A tryptophan on one of the target's helices is the landmark of this site, lying with a histidine and a phenylalanine beside an exposed β-strand edge. The target is a YgjP-like metallopeptidase domain-containing protein from Bacillota, and the design was an 83-residue minibinder. All structures and binding outcomes here were computed, not measured.

Target sequence: MEPYELIRSRRKTLALEITRDCRVVVRAPMRLSEKRIRAFVESHEGWIAQHLERQRQRAASLPPPPTAEEIEALKARARAELPPKIALWSEKMGVVPTGFKVTTARKRYGSCSGKNSLCFSCFLMNCPEEAVELVVVHELCHIREKNHGPRFYTLLAQHLPDWRERKKLLR

Starting binder: QYELEESYFKKKNGYYYGKLYARKNGTYSVFAINKFTIKEKDGLLILTAYSPYYADDDDDEDEDEDEDEDDDEDEEEIIFKLR

Modelled complex:
Amino acid sequence: MEPYELIRSRRKTLALEITRDCRVVVRAPMRLSEKRIRAFVESHEGWIAQHLERQRQRAASLPPPPTAEEIEALKARARAELPPKIALWSEKMGVVPTGFKVTTARKRYGSCSGKNSLCFSCFLMNCPEEAVELVVVHELCHIREKNHGPRFYTLLAQHLPDWRERKKLLR
Amino acid sequence: QYELEESYFKKKNGYYYGKLYARKNGTYSVFAINKFTIKEKDGLLILTAYSPYYADDDDDEDEDEDEDEDDDEDEEEIIFKLR
């Protein structure tokens, strides 16, 4: 049986996950017995093996991680190319961000803090221009609308009516 | 949102019981859900789990800091994207 990591939390469901980095994780309610958890995992040994193999094959087909030199080049591009875009859209939208920085985050392309400081992943520079513009406008919208509710999307569509098409380019 | 891949469930007394296989952000998941309802809206499957975990312990991972939740919340919502 594959080793697994057990994580207990306040939840109603029992979940078994095969992560991108090929770990087996079980997320369980606080009081569910370990015996029941083991039975659930054992009943899914075939599924676990299949999906671990699928994850290993996918990881083996990925390009190697970027080198430190490649990351620094992406940071330099972001620091050169993003400020003019931020300035243009800030003026057009009538908002004023309090700051700007570039990170190496891989899980998201941008964020806006509660104090309206903008942050962008250097990996955004690998996206097409129209997608870069979408992320900039999206984070600037957060200066006015902090949640992704209807008012946020109305504001986003006001400035980028084609935002749904641009979003497809982020992948 | 999870992308739903397979589901196996049956209905008893107005609720569903079963397993759902799904994917989110490259992670593959199988959920075992003891008691749930479902509704479909705008291409999404909205699952509400009511299964009581059989814990009488007040040990809550949320811990009553500034993220404290109400004591009488017994449901969990999971959203799946239909393919």
């Amino acid at each position: 049986m594959e080793p697994y990591e057990l994580i207990r939390s306040r939840r109603k469901t029992l979940a078994l996950e095969i992560t991108r980095d090929c770990r087996v994780v079980v997320r369980a309610p606080m009081r569910l017995s370990e015996k029941r958890i083991r039975a659930f995992v054992e009943s899914h040994e075939g599924w676990i093996a299949q999906h671990l193999e699928r994850q290993r094959q996918r990881a083996a087909s990925l390009p190697p991680p970027p080198t430190a030199e490649e990351i620094e080049a992406l940071k330099a591009r972001a620091r050169a190319e993003l400020p003019p875009k931020i300035a243009l859209w800030s003026e057009k939208m009538g908002v004023v961000p309090t700051g700007f920085k570039v990170t190496t985050a891989r899980k998201r392309y941008g964020s806006c803090s509660g104090k309206n400081s903008l942050c962008f992943s250097c990996f955004l520079m690998n996206c097409p221009e129209e997608a870069v513009e979408l992320v900039v406008v999206h984070e600037l919208c957060h200066i006015r609308e902090k949640n992704h509710g209807p008012r946020f999307y109305t504001l986003l569509a006001q400035h980028l009516p084609d935002w749904r098409e641009r979003k497809k380019l982020l992948r | 949102q999870y992308e739903l891949e397979e589901s196996y469930f049956k209905k008893k007394n107005g609720y569903y019981y079963g397993k759902l296989y799904a994917r989110k952000n490259g992670t593959y998941s199988v959920f075992a859900i003891n008691k749930f309802t479902i509704k479909e809206k705008d291409g999404l499957l909205i699952l509400t789990a009511y299964s009581p975990y059989y814990a009488d312990d007040d040990d809550d991972e949320d811990e009553d800091e500034d993220e404290d939740e109400d004591d009488d919340e017994d449901e969990e919502e999971i959203i799946f994207k239909l393919r």

In the starting model, the binder's third strand paired with that edge, with Y28, V30 and A32 making backbone hydrogen bonds to target I18, L16 and L14. Binder Y21, Y28 and V30 gathered around the tryptophan, W47, while binder K19 and Y21 hydrogen-bonded to target H44. Each variant below put its replacements into the current lead, initially this starting binder.

The predicted outcome of A32→L/D57→E/D59→H for target engagement was essentially no change. Leucine kept the backbone bond to target L14 and the contact with target F40, and also rested against L14. There seemed to be room for it, though with no evident reward. Binder loop positions 57 and 59 had no lasting contact before or after.

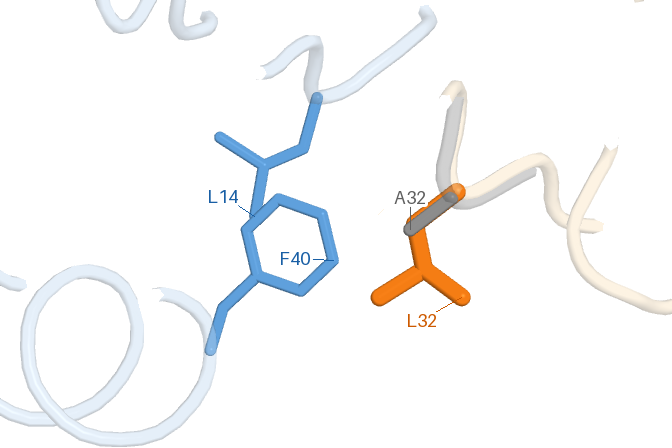
A32→L beside target L14 and F40, with the old side chain gray, the new one orange and target residues blue. These views use one predicted model apiece and draw its polar contacts as dashes; a bond that most other predictions lack is treated as absent in the text.

Bearing T27→Y/I33→Q/D59→F, the binder was predicted to bind less strongly than the current lead. Tyrosine 27 lay against target T19 and R20, where threonine had met E17 and T19. Glutamine 33 kept the contact with target T13, and position 59 stayed unengaged. Removing β-branched residues may have made the pairing strand less favorable, but the contacts show no clear cause.

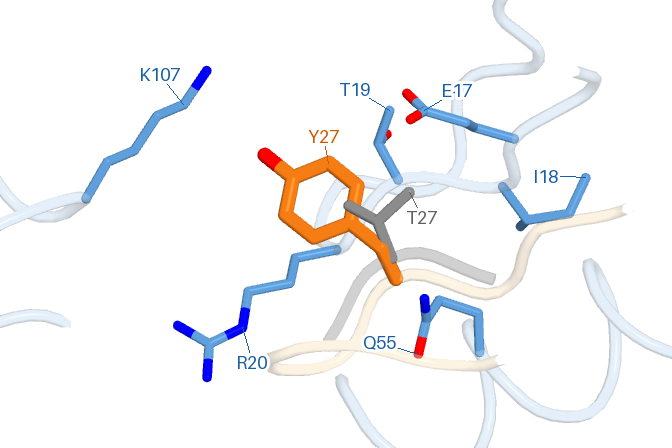
T27→Y with nearby target residues, including E17, T19 and R20.

Carrying S29→N/V30→Y/E69→D, the design was expected to be a far weaker binder. Asparagine 29 gained contact with target E17, and position 69 had no steady partner. Tyrosine 30 kept valine's neighbors and hydrogen-bonded to target H44, but binder Y21 lost its hold on that histidine and binder K19 no longer pressed against it. The large ring probably crowded out existing interactions.

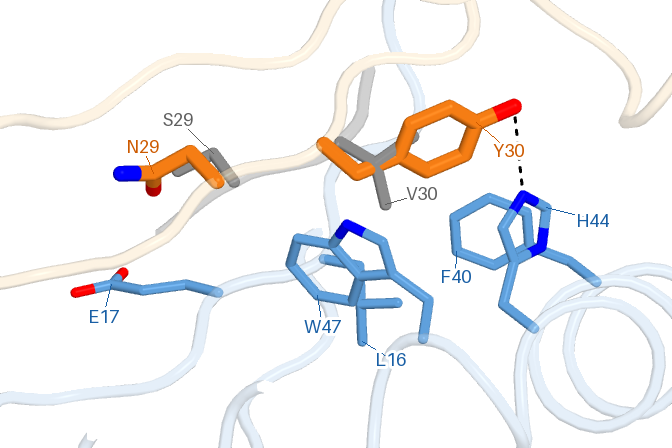
V30→Y and S29→N among target L16, E17, F40, H44 and W47.

In the computations, S29→N/A55→L/E76→D left binding about unchanged. Asparagine again met target E17, and leucine 55 reached target R31. The shorter aspartate 76 kept a hydrogen bond to the backbone of target K12 but lost the one to T13, so gains and losses may have cancelled. Since S29→N was tolerated here, V30→Y became the likelier cause of the preceding loss.

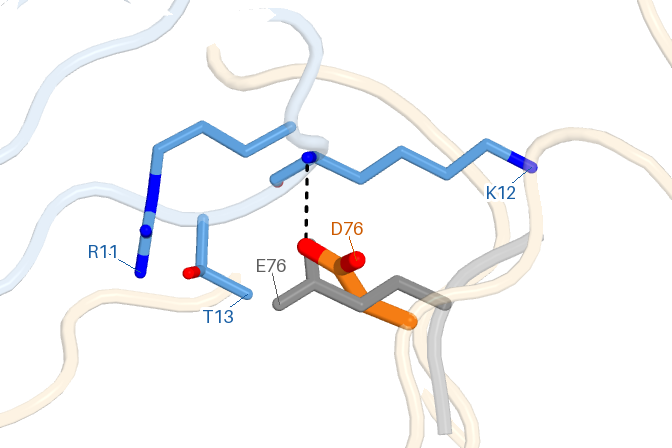
E76→D next to target R11, K12 and T13.

F31→D/S51→K/D57→E, compared with the current lead, was predicted to reduce affinity. Aspartate 31 stayed against target A15 and added a salt bridge to R11 and a hydrogen bond to T13. Glutamate 57 paired with target R36, lysine 51 only grazed target K12, and the binder shifted position. Exposed polar groups must shed water to pair up, so these bonds may not have repaid the loss of the phenyl ring.

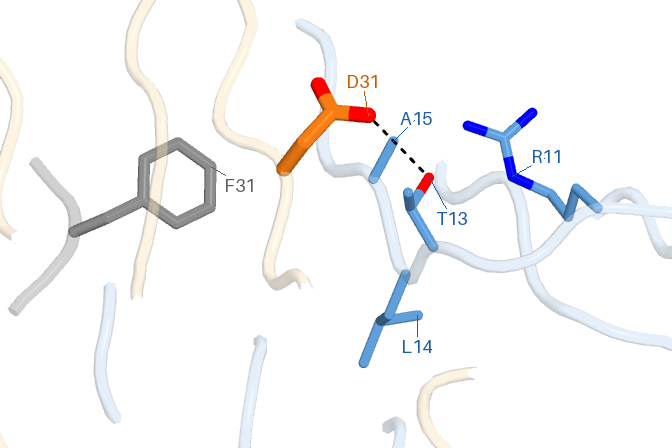
F31→D near target R11, T13, L14 and A15, with the old binder overlaid on the new pose.

Variant A32→L/Y53→F/I78→L was classed as affinity-preserving in the predictions. Leucine 32 repeated its added contact with target L14. Phenylalanine 53 settled against target L32, where tyrosine had only brushed K12 and P29, and position 78 remained at the fringe of target T13. Again, extra hydrophobic contact brought no net benefit.

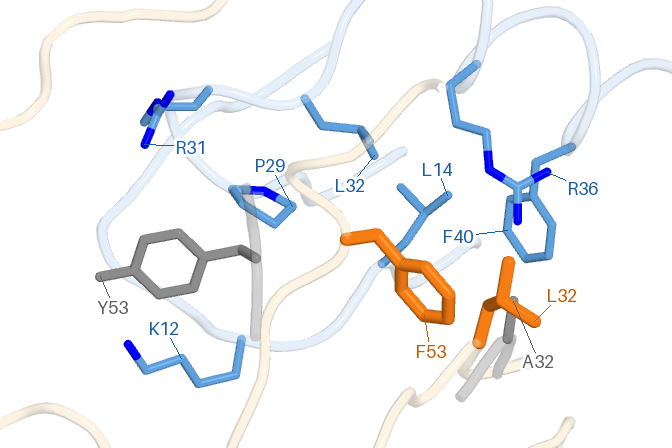
A32→L and Y53→F with target residues including K12, L14, L32 and F40.

For A55→P/D57→E/E75→P, the modelled outcome was no real change in engagement. Previously unengaged, position 55 now leaned on target R36, and glutamate 57 skimmed it. Proline 75 stayed marginal to target K12, which gained a contact with binder A49 and a salt bridge with binder E73. These loops apparently accepted proline's rigidity without profiting from it.

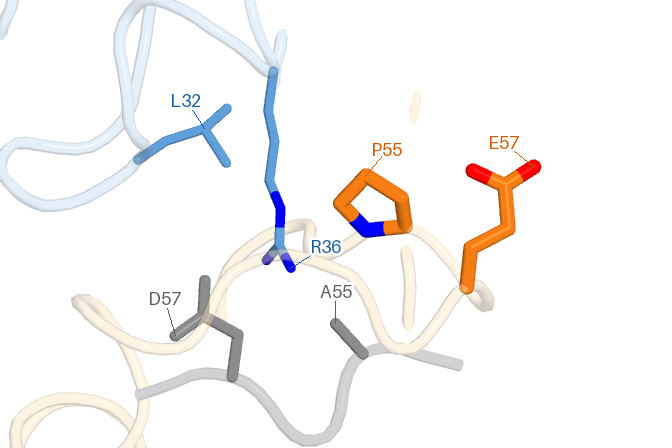
A55→P and D57→E near target L32 and R36, with the old binder overlaid on the new pose.

With K19→R/S51→P/D59→E, the binder was predicted to bind about as strongly as before. Arginine 19 gave up lysine's hydrogen bond and contact with target H44 and lay against target F40, plausibly an even trade along the same helix. Neither proline 51 nor glutamate 59 held a steady contact. The starting binder remained the current lead.

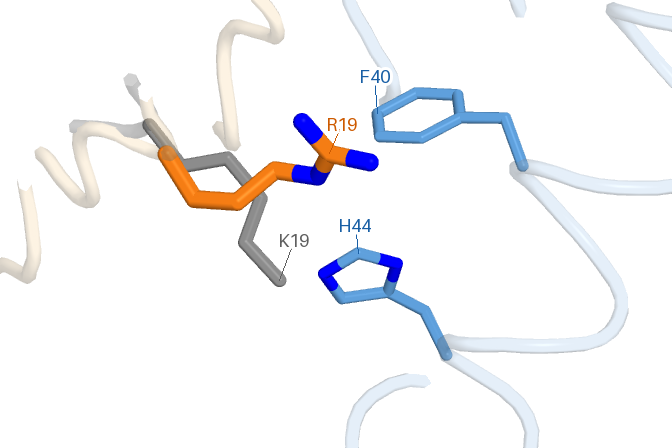
K19→R beside target F40 and H44.

Carrying V30→I/I33→A/Y54→E, the design was expected to be a stronger binder, and it became the current lead. Isoleucine 30 retained the backbone pairing with target L16 and the contacts with L16, H44 and W47, though not F40, which binder K19 now met. Alanine 33 mostly withdrew from target T13, glutamate 54 left target R36, and binder Y21 lost target H44. A slightly larger β-branched side chain may suit the hydrophobic patch around position 30, but the contacts do not explain the gain, and no replacement was tested alone.

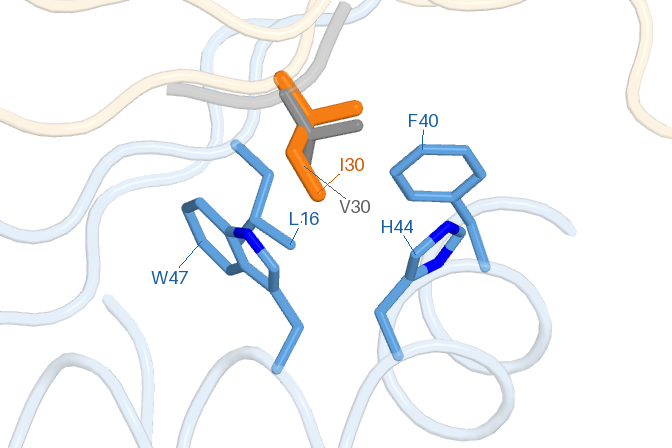
V30→I among target L16, F40, H44 and W47.

The computations had Y28→F/F31→E/A32→V weakening binding greatly against this new lead. Phenylalanine 28 kept tyrosine's contacts and also rested on target I18, while valine 32 kept alanine's partners. Glutamate 31 exchanged contact with target A15 for a salt bridge to R11 and a hydrogen bond to T13, but sat close to target E17. Repulsion between those acids may have contributed, although the other replacements cannot be cleared.

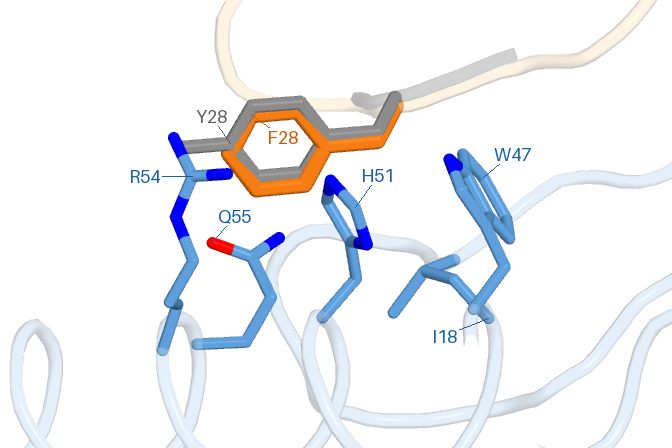
Y28→F with target I18, W47, H51, R54 and Q55.

Relative to the current lead, F31→M/A49→T/P52→R was predicted to lower affinity. Methionine 31 made only glancing contact with target L14 and A15, and threonine 49 stayed on target K12. Arginine 52 reached beyond K12 to target P29 and R31, bringing positive charges together, and binder E76 lost its salt bridge to target R11. Both poorer packing and repulsion were plausible causes.

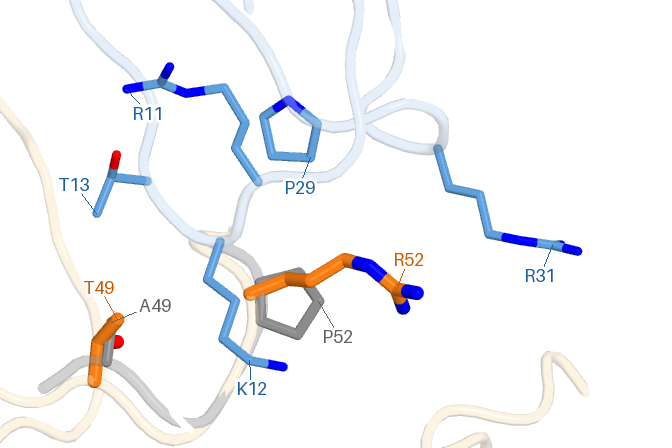
P52→R and A49→T near target R11, K12, T13, P29 and R31.

Variant K19→I/S51→K/E54→Y was modelled as affinity-preserving. Isoleucine 19 could not hydrogen-bond to target H44 and scarcely reached it or F40. Tyrosine 54 recovered contact with target R36, while position 51 stayed peripheral. The lysine's hydrogen bond therefore looked dispensable, at least in this combination.

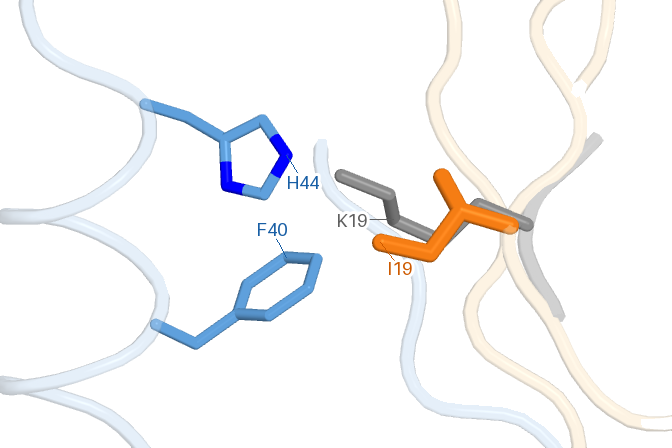
K19→I beside target F40 and H44.

The computed outcome of Y21→H/F31→W/E54→Y was a loss of engagement. Histidine 21 only brushed target W47, where tyrosine had sat firmly. Tryptophan 31 kept the contact with target A15, and tyrosine 54 lightly touched target R36. Reduced coverage of W47 was a reasonable explanation, though the bulkier ring at 31 may have shared the blame.

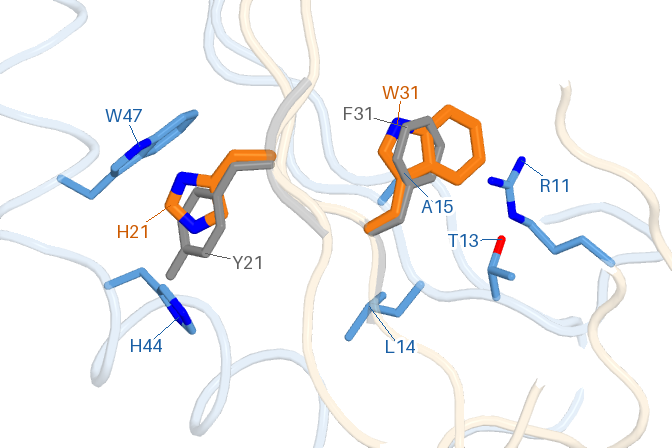
F31→W and Y21→H with target residues including A15, H44 and W47.

Bearing K19→F/R23→E/Y28→P, the binder was predicted to bind more strongly, and all of these replacements joined the current lead. Phenylalanine 19 lay against target F40 and H44, substituting aromatic contact for lysine's hydrogen bond. Glutamate 23 formed a salt bridge with target R58, where arginine had found no partner. Proline 28 gave up target R54 and Q55 but nestled against I18, W47 and H51. It kept a backbone bond to I18, which proline can accept through its carbonyl despite lacking an amide hydrogen. Binder Y21 also regained target H44, and binder I30 met target F40. Closer nonpolar fit and better charge matching may both have helped.

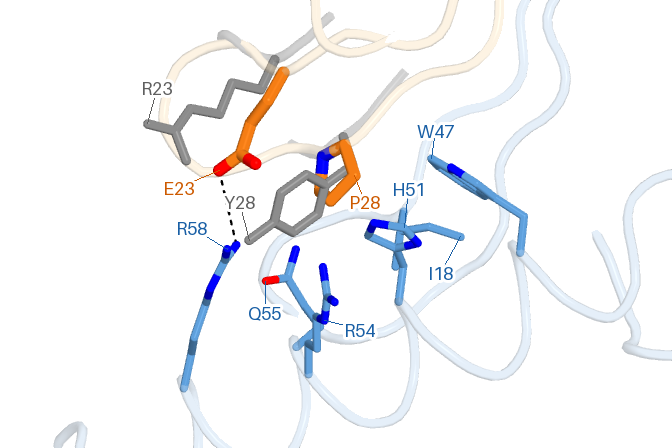
Y28→P and R23→E with target I18, W47, H51, R54, Q55 and R58.

Carrying I30→Y/A32→F/D74→E, the design was expected to be a far weaker binder than the current lead. No reliable bound arrangement emerged, so the new contacts could not be read. Binder I30 and A32 had both faced target F40, while D74 had been peripheral. Large rings side by side probably overfilled that space, consistent with the earlier tyrosine at 30.

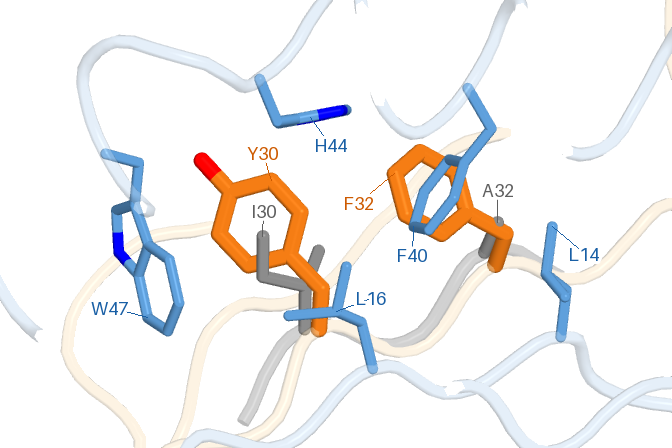
I30→Y and A32→F overlaid on the earlier design's pose, with target L14, L16, F40, H44 and W47.

In the models, T27→P/P28→Y/S51→D weakened binding sharply. Proline 27 kept target E17 and added R20. Tyrosine 28 retained proline's partners, reached target R54 and Q55 and hydrogen-bonded to R58, while aspartate 51 remained marginal to target K12. These contacts do not explain the loss. Moving the proline by one position may have strained the strand.

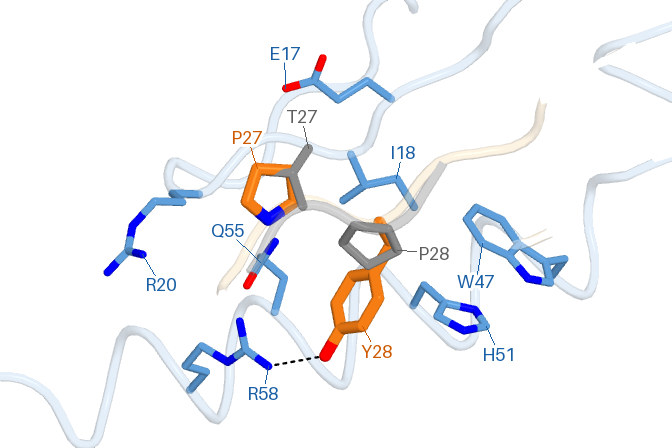
P28→Y and T27→P with target residues including E17, I18, R20, W47 and R58.

A49→L/E54→I/I78→V, compared with the current lead, was predicted to reduce affinity. Leucine 49 added a backbone hydrogen bond to target K12 and contact with T13, valine 78 drew back from T13, and position 54 stayed peripheral. Binder E76 lost its bonds to target R11 and the T13 backbone, and binder I30 no longer pressed on target L16. The local gain may have come at the cost of more useful contacts.

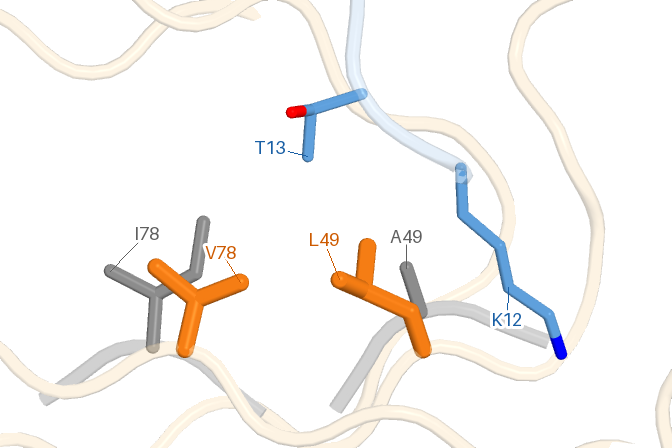
A49→L and I78→V beside target K12 and T13.

Variant P28→G/S51→P/D74→E was classed as strongly affinity-lowering in the predictions. Glycine kept the backbone bond to target I18 but lost the side-chain contacts with I18, W47 and H51. Proline 51 still only grazed target K12, and glutamate 74 gained a backbone hydrogen bond to it. The binder shifted, and its Y53 lost hold of target K12 and L14. As S51→P had been tolerated earlier, the gap and flexibility left by glycine were the likeliest cause, though this was not isolated.

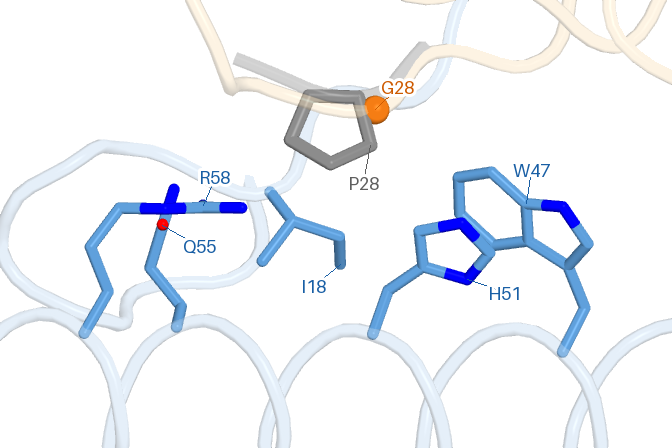
P28→G with target I18, W47, H51, Q55 and R58.

The best design overall thus combined V30→I/I33→A/Y54→E with K19→F/R23→E/Y28→P. It was predicted to bind better than the start, and its interface was modelled with confidence.

Final binder: QYELEESYFKKKNGYYYGFLYAEKNGTPSIFAANKFTIKEKDGLLILTAYSPYEADDDDDEDEDEDEDEDDDEDEEEIIFKLR

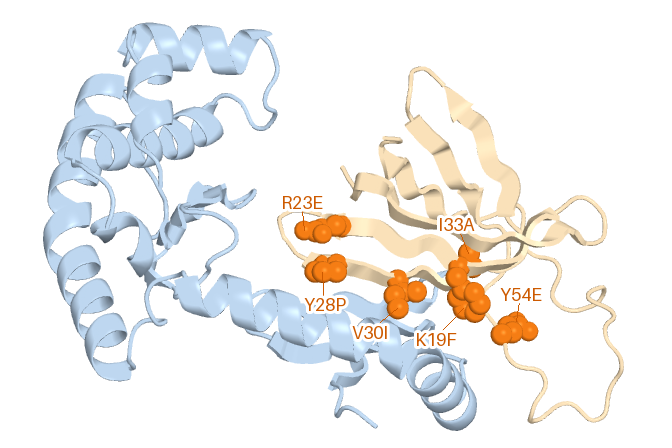
The whole final complex, with the target pale blue, the binder pale orange and side chains that differ from the start as orange spheres.

For this target, the predictions favored a binder strand paired through positions 28, 30 and 32 with target I18, L16 and L14, carrying compact nonpolar side chains: proline at 28, isoleucine at 30 and alanine at 32, where leucine was also tolerated. Beside it, they favored aromatic binder residues F19 and Y21 over target F40, H44 and W47, and an acid at 23 facing target R58. Binder T27 and F31 were worth keeping, since every variant replacing either fared worse. At the other end of the site, binder A49, P52, Y53, E76 and I78 held the target's R11 to L14 stretch, with glutamate supplying both reach and charge.

Because replacements came in groups, these preferences are inferences. The predictions argued against tyrosine at binder position 30, glycine at 28, proline at 27, acids at 31, and like charges near target E17 or R31. Extra contacts from the outer loops generally earned little, and the models favored preserving the strand pairing and the close fit around the target's tryptophan.